# A nanobody against a MarR-type protein from Thermofilum

The nanobody covers a mostly helical surface of the HTH marR-type domain-containing protein from Thermofilum sp. NZ13. Leucines and tyrosines lie among charged side chains there, beside a loop bearing a lysine. All structures and binding outcomes here come from computation, not measurement.

Target sequence: MASVSGEGEGGGAEELWFMERRHILVLLYLYREGMAIKSELRSLLKGDSIYVERVIMDLEERGLVREKQAGRRTRIFTLTDKGREVAELLDKLARKMAGEASQ

Starting nanobody, numbered sequentially along the chain: QVQLVESGGGSVQAGGSLRLSCAASGNTDSIYTYGWFRQAPGKEREGVAALRTVNGRTYYADSVKGRFTVSLDNAKNTVYLQMNSLKPEDTALYYCAAATPFIFGNPLLPSVYDYWGQGTQVTVSA

Predicted complex (target, then binder):
């Protein structure tokens, strides 16, 4: 693309600026593992409960992750269709940065 | 920093069992994956088993599936490899390894691990 797919100038990159290391970890973890419960995400993020909730909220607000209540105390998280597409691109990018740079 | 110390190696006859232990110390909360590897004389180091700390999921080389079991005692920061139905082909120096980055690729590849133990010898006689 000659420019980002947006209709105006500077439209592509700002969509990514919310994304920190922990957002990327969650997206890639869900892409590889399929789903996670809340306790797995706490362990993955090595963070307190409030911080974990903020990361999840950021991803849900952008339509990348969805939650399903499974019983009284179990919250299940999965990628949306959009989230899977984004995670696949992140996975390809990560592989390029790690492997294809050797060319 | 993470330190890993293996124990439990020894000599056993084919068909026997051994249980290896790997005690982890230091910054163990940072570990996302434990792996067991082995190296026989004249061969390259190969992955045997791995365990993800986040969800407890395990991975095994085809050559050991059904015979070996990897497990973790989080309270003791100790990972185990239970080896049953041992064969002479299992003779090798066995290493414990730990990865602090989350491994998104194959956890049986030695190149993705940051920390290594010094190894414990397993010898299986016919």
């Amino acid at each position: 693309m000659a420019s980002v797919s947006g209709e105006g100038e500077g439209g592509g990159a700002e969509e990514l600026w919310f994304m920190e290391r922990r957002h990327i970890l969650v997206l890639l973890y869900l892409y590889r593992e399929g789903m996670a419960i809340k306790s797995e995400l706490r362990s993955l993020l090595k963070g307190d409960s409030i911080y974990v909730e903020r990361v999840i909220m950021d991803l849900e607000e952008r339509g990348l992750v969805r939650e399903k209540q499974a019983g009284r105390r179990t919250r299940i998280f999965t990628l949306t269709d959009k989230g899977r597409e984004v995670a696949e691109l992140l996975d390809k990018l990560a592989r390029k940065m790690a492997g294809e740079a050797s060319q | 920093q993470v330190q890993l110390v293996e124990s439990g190696g020894g000599s056993v006859q084919a068909g026997g069992s051994l249980r290896l232990s790997c005690a982890a110390s230091g910054n163990t909360d940072s570990i996302y994956t434990y792996g067991w590897f082995r190296q026989a004389p004249g061969k390259e180091r190969e992955g045997v088993a791995a365990l993800r700390t986040v969800n407890g999921r395990t991975y095994y080389a085809d050559s050991v599936k059904g015979r070996f079991t990897v497990s973790l005692d989080n309270a003791k920061n100790t990972v185990y490899l239970q080896m049953n139905s041992l064969k002479p082909e299992d003779t090798a120096l066995y290493y414990c390894a730990a990865a602090t980055p989350f491994i998104f690729g194959n956890p049986l590849l030695p190149s993705v691990y940051d920390y290594w133990g010094q190894g414990t010898q397993v010898t299986v006689s016919a």

At the start, CDR1 meets target Leu44 and Lys46, CDR2 spans target Tyr29, Glu33, Glu40, Ser43 and Leu44, and CDR3 lies against target Leu25, Leu28, Tyr29, Arg32 and Leu44. Each candidate is made from the best design so far, the incumbent, and compared with it.

## CDR3 and the target's lysine loop

Against the starting design, Gly105 to Gln likely ties on binding. This CDR3 position only grazes target Arg32 with either residue, so the added amide finds no partner. Glycine stays.

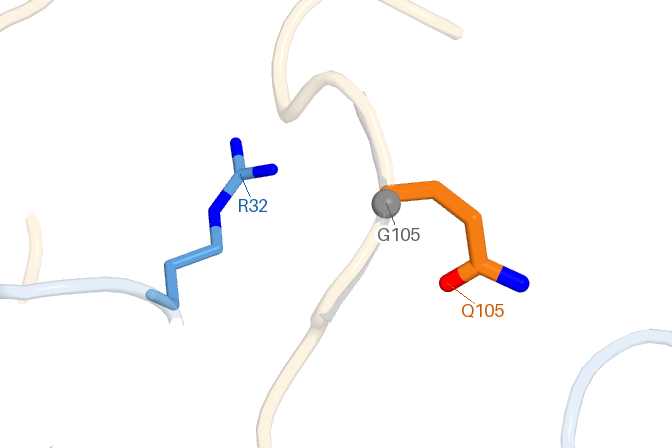
Gly105 to Gln near target Arg32, with the old side chain gray, the new one orange and target residues blue. Throughout, dashed lines are the polar contacts of just the one model drawn; the discussion ignores those that don't recur across predictions.

After Asp29 to Tyr and Tyr59 to His, predicted binding moves upward. In CDR1, the new tyrosine keeps the backbone hydrogen bond to target Lys46, adds a bond to that lysine's backbone and packs against it. In CDR2, His59 gives up a marginal contact with target Glu33. The contacts point toward position 29, but neither mutation is tested alone. Both carry forward.

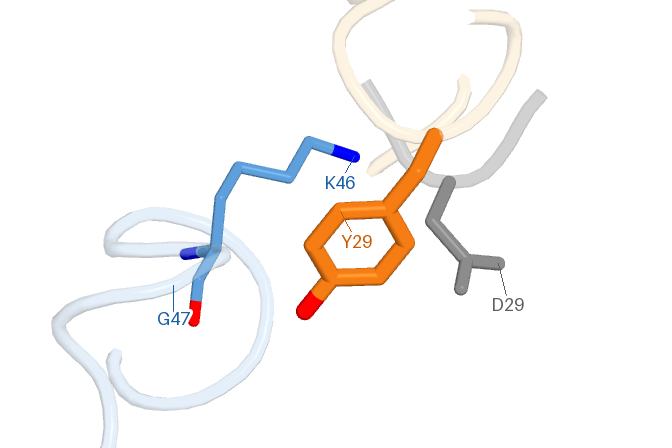
Asp29 to Tyr beside target Lys46 and Gly47.

## The leucine patch and its polar border

The Phe102 to Asn candidate shows greatly reduced predicted binding. The CDR3 ring rests on target Tyr29 and Leu44, a surface that a small polar amide probably covers poorly. The candidate cannot be placed reliably and is dropped.

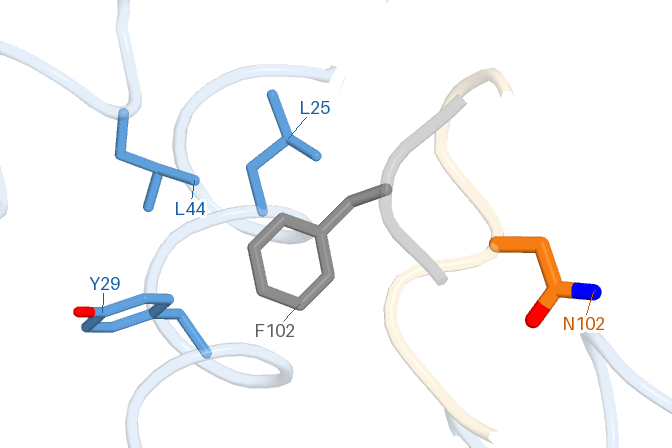
Phe102 to Asn with target Leu25, Tyr29 and Leu44.

With Asn55 to Tyr and Phe104 to Trp in place, modelled binding is far weaker than the incumbent's. In CDR2, Asn55 hydrogen-bonds to target Tyr29 and Glu33, while in CDR3, Phe104 lies on target Leu25, Leu28 and Arg32. Either larger ring could crowd its site, but no trustworthy pose emerges and the effects cannot be separated.

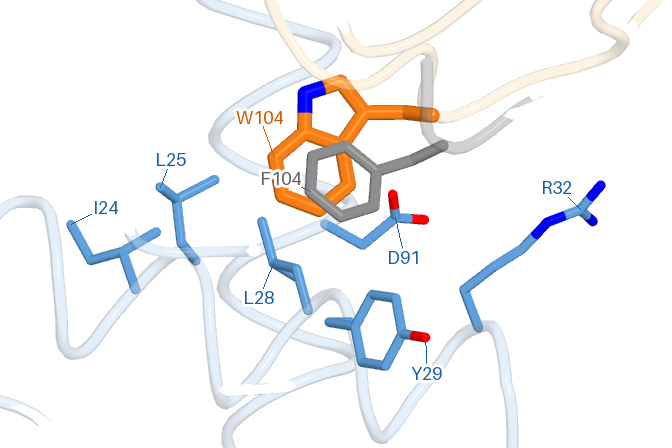
Phe104 to Trp, laid onto the earlier design's pose, near target Leu25, Leu28, Arg32 and Asp91.

Asn55 to Val alone is likely detrimental to binding. Valine is close in size but cannot make the amide's hydrogen bonds to target Tyr29 and Glu33. That plausibly explains the loss, although the new pose is uncertain. Asn55 stays.

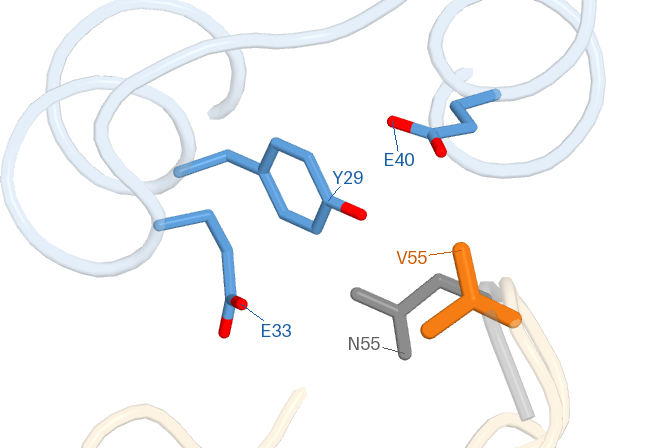
Asn55 to Val among target Tyr29, Glu33 and Glu40.

## Around target Arg32

In the Arg52 to Tyr candidate, predicted recognition of the target is intact. The CDR2 arginine holds a positive charge close to target Arg32, whereas tyrosine hydrogen-bonds to that residue and leans on it. Binder Phe102 and the backbone of binder Ile103 also engage it now. These contacts bring no clear gain, so the incumbent stands.

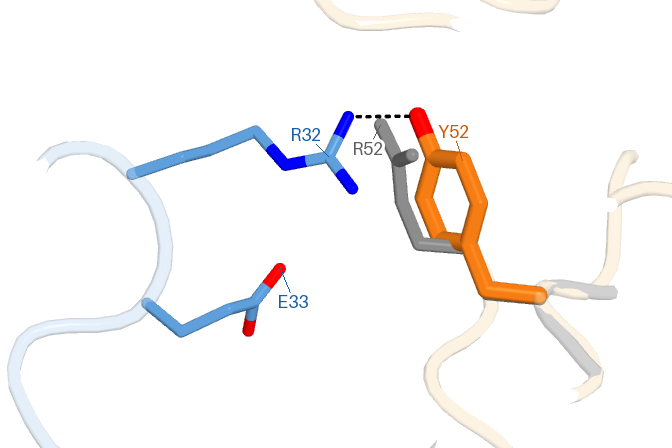
Arg52 to Tyr beside target Arg32 and Glu33.

Against the incumbent, Pro107 to Ala likely ties on binding. Neither residue at this CDR3 position makes lasting contact with the target, and proline is retained.

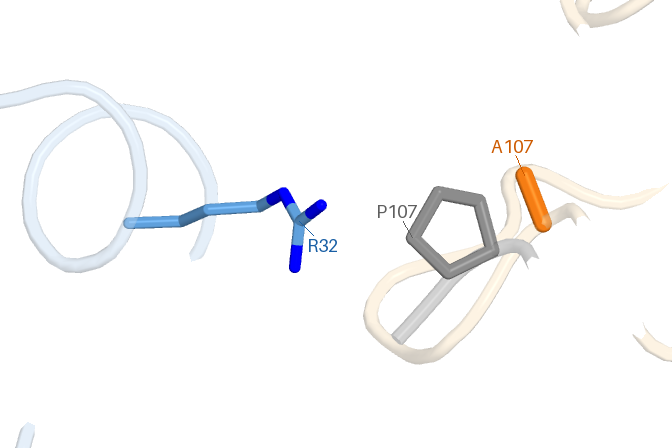
Pro107 to Ala with target Arg32.

After Arg52 to Gly, computed binding moves upward, and this becomes the incumbent. Glycine makes no persistent contact, but the like charge is gone, and target Arg32 again gains packing from binder Phe102 and a backbone hydrogen bond from binder Ile103. Tyrosine achieves that too and only ties, so charge relief cannot be the whole explanation. Extra room or backbone freedom may matter.

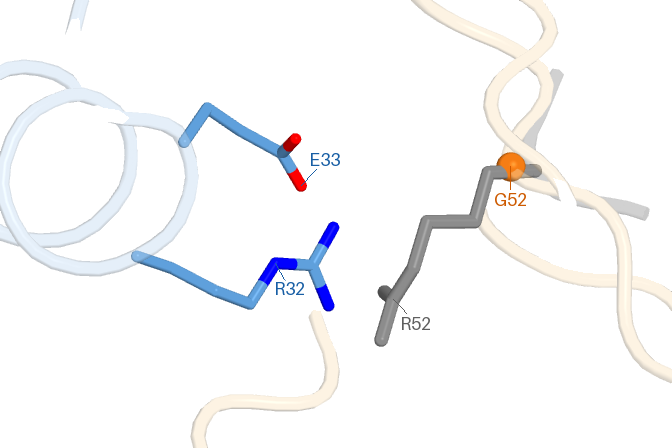
Arg52 to Gly beside target Arg32 and Glu33.

## The surface around target Leu44 and the CDR3 rim

The Val54 to Ala candidate shows sharply reduced predicted binding and is discarded. This CDR2 valine nestles among target Tyr29, Glu40, Ser43 and Leu44. Alanine presumably underfills the site, and no dependable pose results.

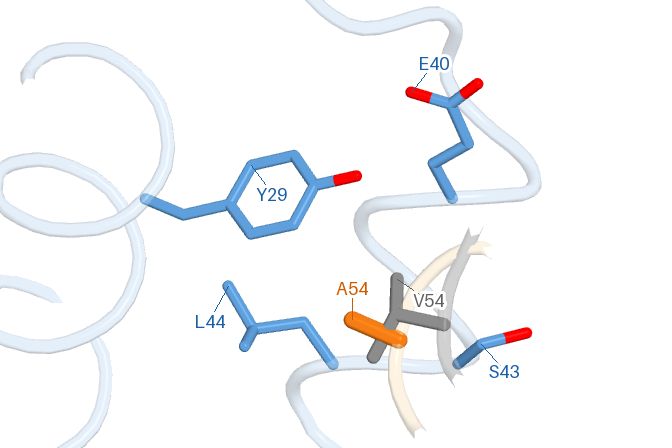
Val54 to Ala among target Tyr29, Glu40, Ser43 and Leu44.

With Gly105 to Lys in place, expected binding is about the same as the incumbent's. Glycine now just brushes target Arg95, while lysine reaches target Glu100 for a salt bridge. A peripheral ion pair may barely repay the cost of shedding water, and the mutation is not kept.

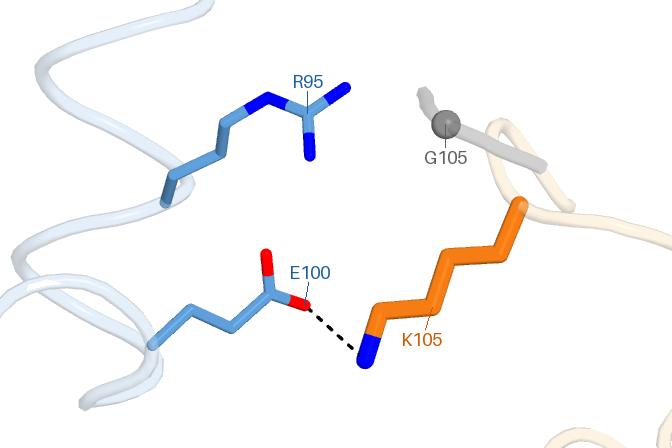
Gly105 to Lys with target Arg95 and Glu100.

Phe102 to Trp is likely neutral for binding. Phenylalanine touches target Leu25, Tyr29, Arg32 and Leu44. Of these, tryptophan keeps only Tyr29, but the backbone of binder Phe104 gains a hydrogen bond to target Arg95, which may compensate. Phe102 stays.

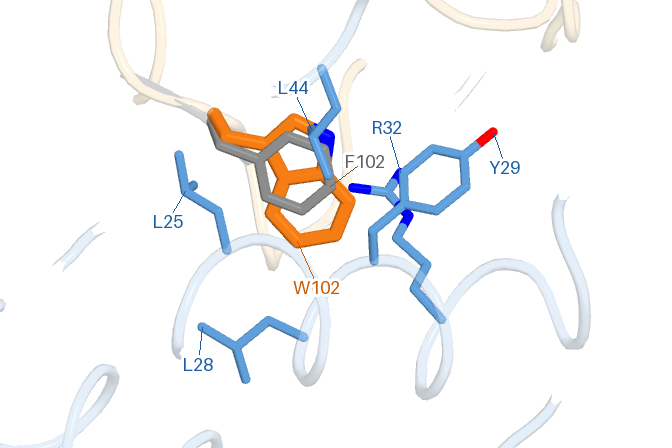
Phe102 to Trp among target Leu25, Leu28, Tyr29, Arg32 and Leu44.

In the candidate with Val54 to Tyr and Phe102 to Gln, predicted recognition is far poorer. Both original residues press on target Tyr29 and Leu44. Crowding at one position or losing the ring at the other could spoil that shared patch, but the complex is too uncertain to say.

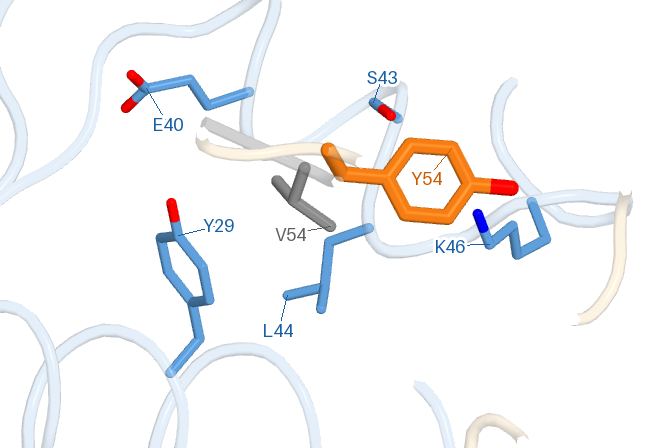
Val54 to Tyr, laid onto the earlier design's pose, near target Tyr29, Glu40, Ser43 and Leu44.

Against the incumbent, Tyr32 to Leu with Phe102 to Arg likely loses heavily on binding. In CDR1, Tyr32 hydrogen-bonds to the backbone of target Leu44 and lies against target Leu44 and Lys46. Leucine lacks the hydroxyl, and arginine at 102 would bring positive charge near target Arg32. Either could hurt, and no credible pose settles it.

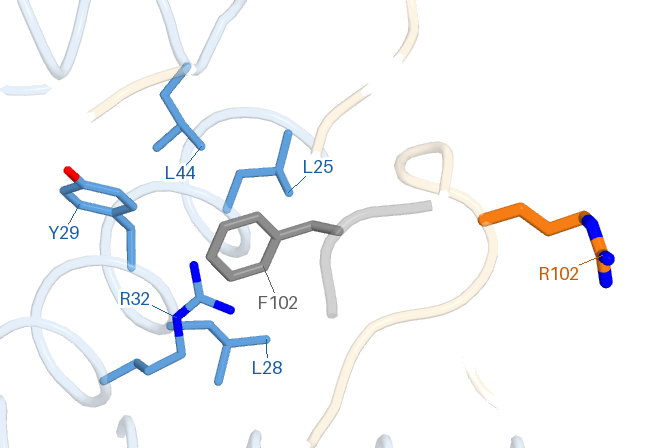
Phe102 to Arg, laid onto the earlier design's pose, near target Leu25, Tyr29, Arg32 and Leu44.

After Tyr32 to Arg and Asn55 to Trp, modelled binding moves steeply downward. The mutations replace the side chains that hydrogen-bond to target Leu44, Tyr29 and Glu33, and Asn55 also touches target Glu40. The candidate has no reliable placement, and the blame cannot be divided.

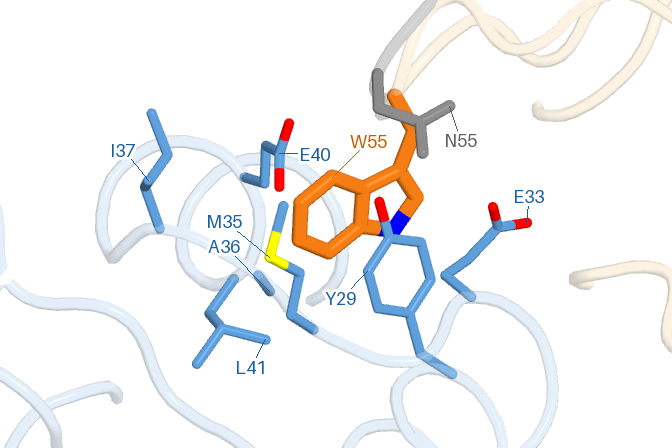
Asn55 to Trp, laid onto the earlier design's pose, near target Tyr29, Glu33 and Glu40.

The Tyr32 to Gln candidate shows greatly reduced predicted binding. Glutamine can hydrogen-bond, but it has no ring to lay against target Leu44 and Lys46, and the pose becomes doubtful. This single mutation suggests that the site needs tyrosine's shape along with its polarity. The incumbent is unchanged.

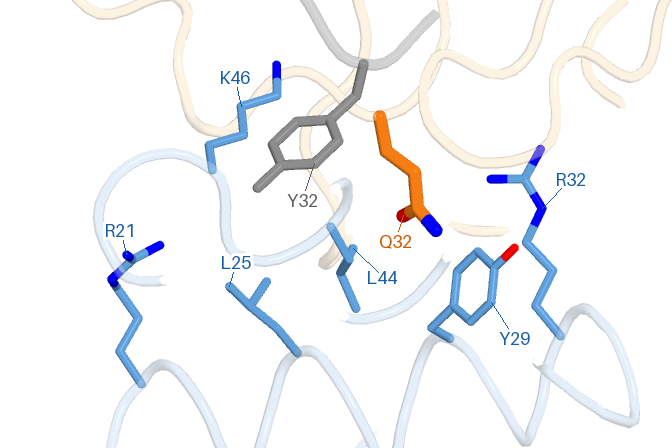
Tyr32 to Gln with target residues including Arg21, Leu44 and Lys46.

## Along the CDR3 loop

With Pro101 to Thr in place, predicted binding is stronger than the incumbent's, and the mutation is kept. Neither residue touches the target consistently, so the contacts do not explain the gain. Releasing proline's backbone constraint might help neighbouring binder Phe102 settle.

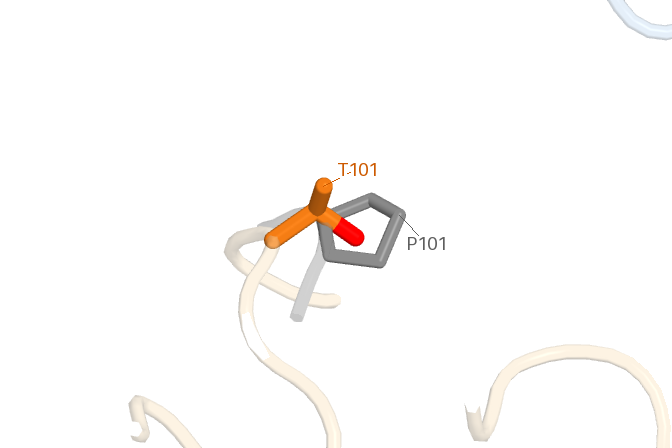
Pro101 to Thr, with no target residue close enough to draw.

Phe104 to Met is likely beneficial for binding. The ring rests on target Leu25 and Leu28, whereas methionine lies along target Leu28, Arg32 and Asp91, and binder Phe102 now reaches target Leu28 too. A flexible hydrophobic chain may follow this surface better than a rigid ring. This becomes the incumbent.

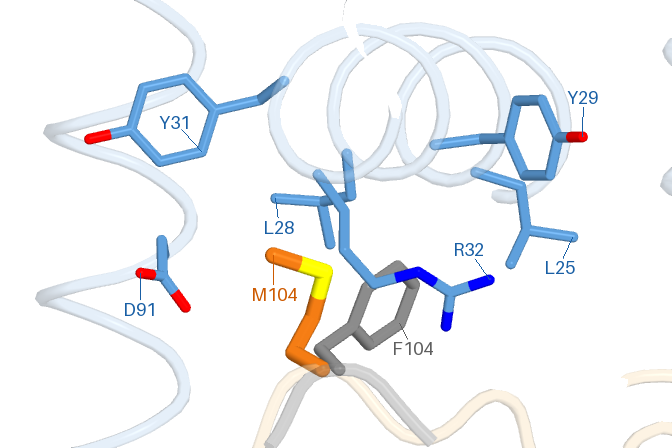
Phe104 to Met among target Leu25, Leu28, Arg32 and Asp91.

## The CDR2 and CDR1 contacts

In the Val54 to Ile candidate, modelled recognition is intact. Isoleucine meets the same target residues, Tyr29, Glu40, Ser43 and Leu44, so the extra carbon seems to fit without adding anything. Valine stays.

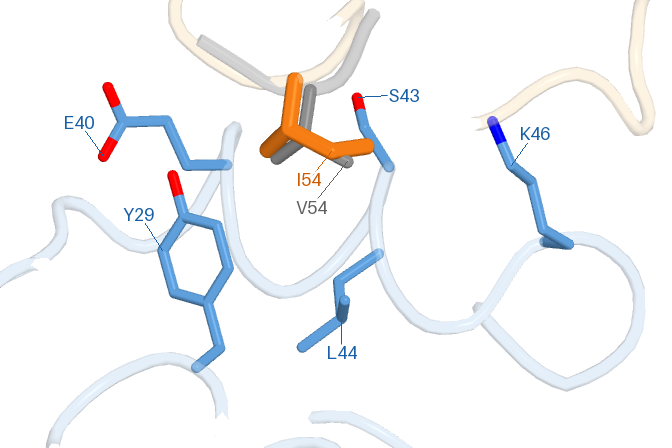
Val54 to Ile among target Tyr29, Glu40, Ser43 and Leu44.

Against the incumbent, binder Tyr29 to Ile with Val54 to Ala likely loses on binding. Position 29 trades its backbone hydrogen bond to target Lys46 for packing, alanine no longer reaches target Glu40, and binder Tyr32 loses its bond to the backbone of target Leu44. The loss agrees with the earlier alanine result, though a pose survives here and either mutation may contribute.

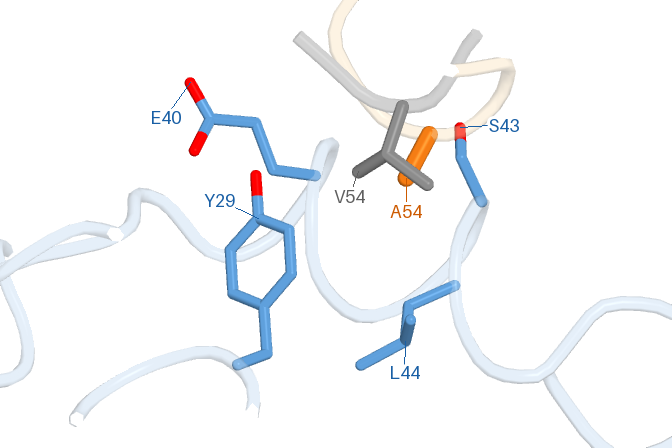
Val54 to Ala with target Tyr29, Glu40, Ser43 and Leu44.

## The whole interface

The best design carries Asp29 to Tyr, Arg52 to Gly, Tyr59 to His, Pro101 to Thr and Phe104 to Met. It is predicted to bind far better than the start, with a confidently modelled interface.

Final sequence: QVQLVESGGGSVQAGGSLRLSCAASGNTYSIYTYGWFRQAPGKEREGVAALGTVNGRTHYADSVKGRFTVSLDNAKNTVYLQMNSLKPEDTALYYCAAATTFIMGNPLLPSVYDYWGQGTQVTVSA

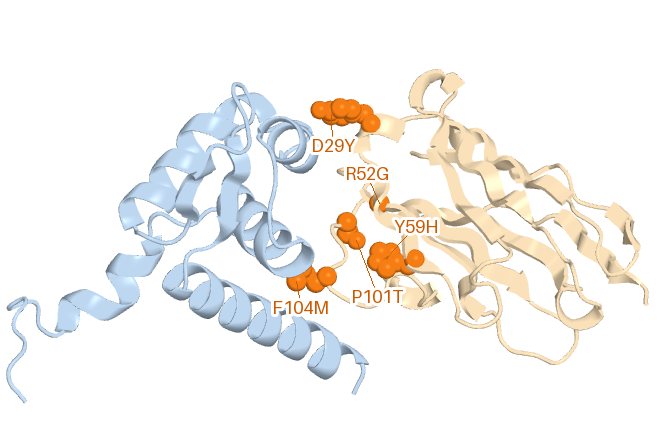
The final complex, with the target pale blue, the binder pale orange and side chains that differ from the start as orange spheres.

The predictions favor a binder that covers target Tyr29 and the nearby leucines with an aromatic ring at 102, a branched aliphatic residue at 54 and a flexible methionine at 104. Around this core, they favor binder Tyr32 against target Leu44 and binder Asn55 bonding to target Tyr29 and Glu33. Binder Arg57 forms a salt bridge with that glutamate but is never varied. Glycine at 52 and threonine at 101 are preferred despite making no steady contact, and binder Tyr29 and His59 are supported only as a pair.

The substitutions tried at binder positions 105 and 107 offer no predicted gain. The predictions argue against arginine at 52 beside target Arg32, alanine at 54, a polar nonaromatic residue at 102, and giving up the binder's Tyr32 or Asn55.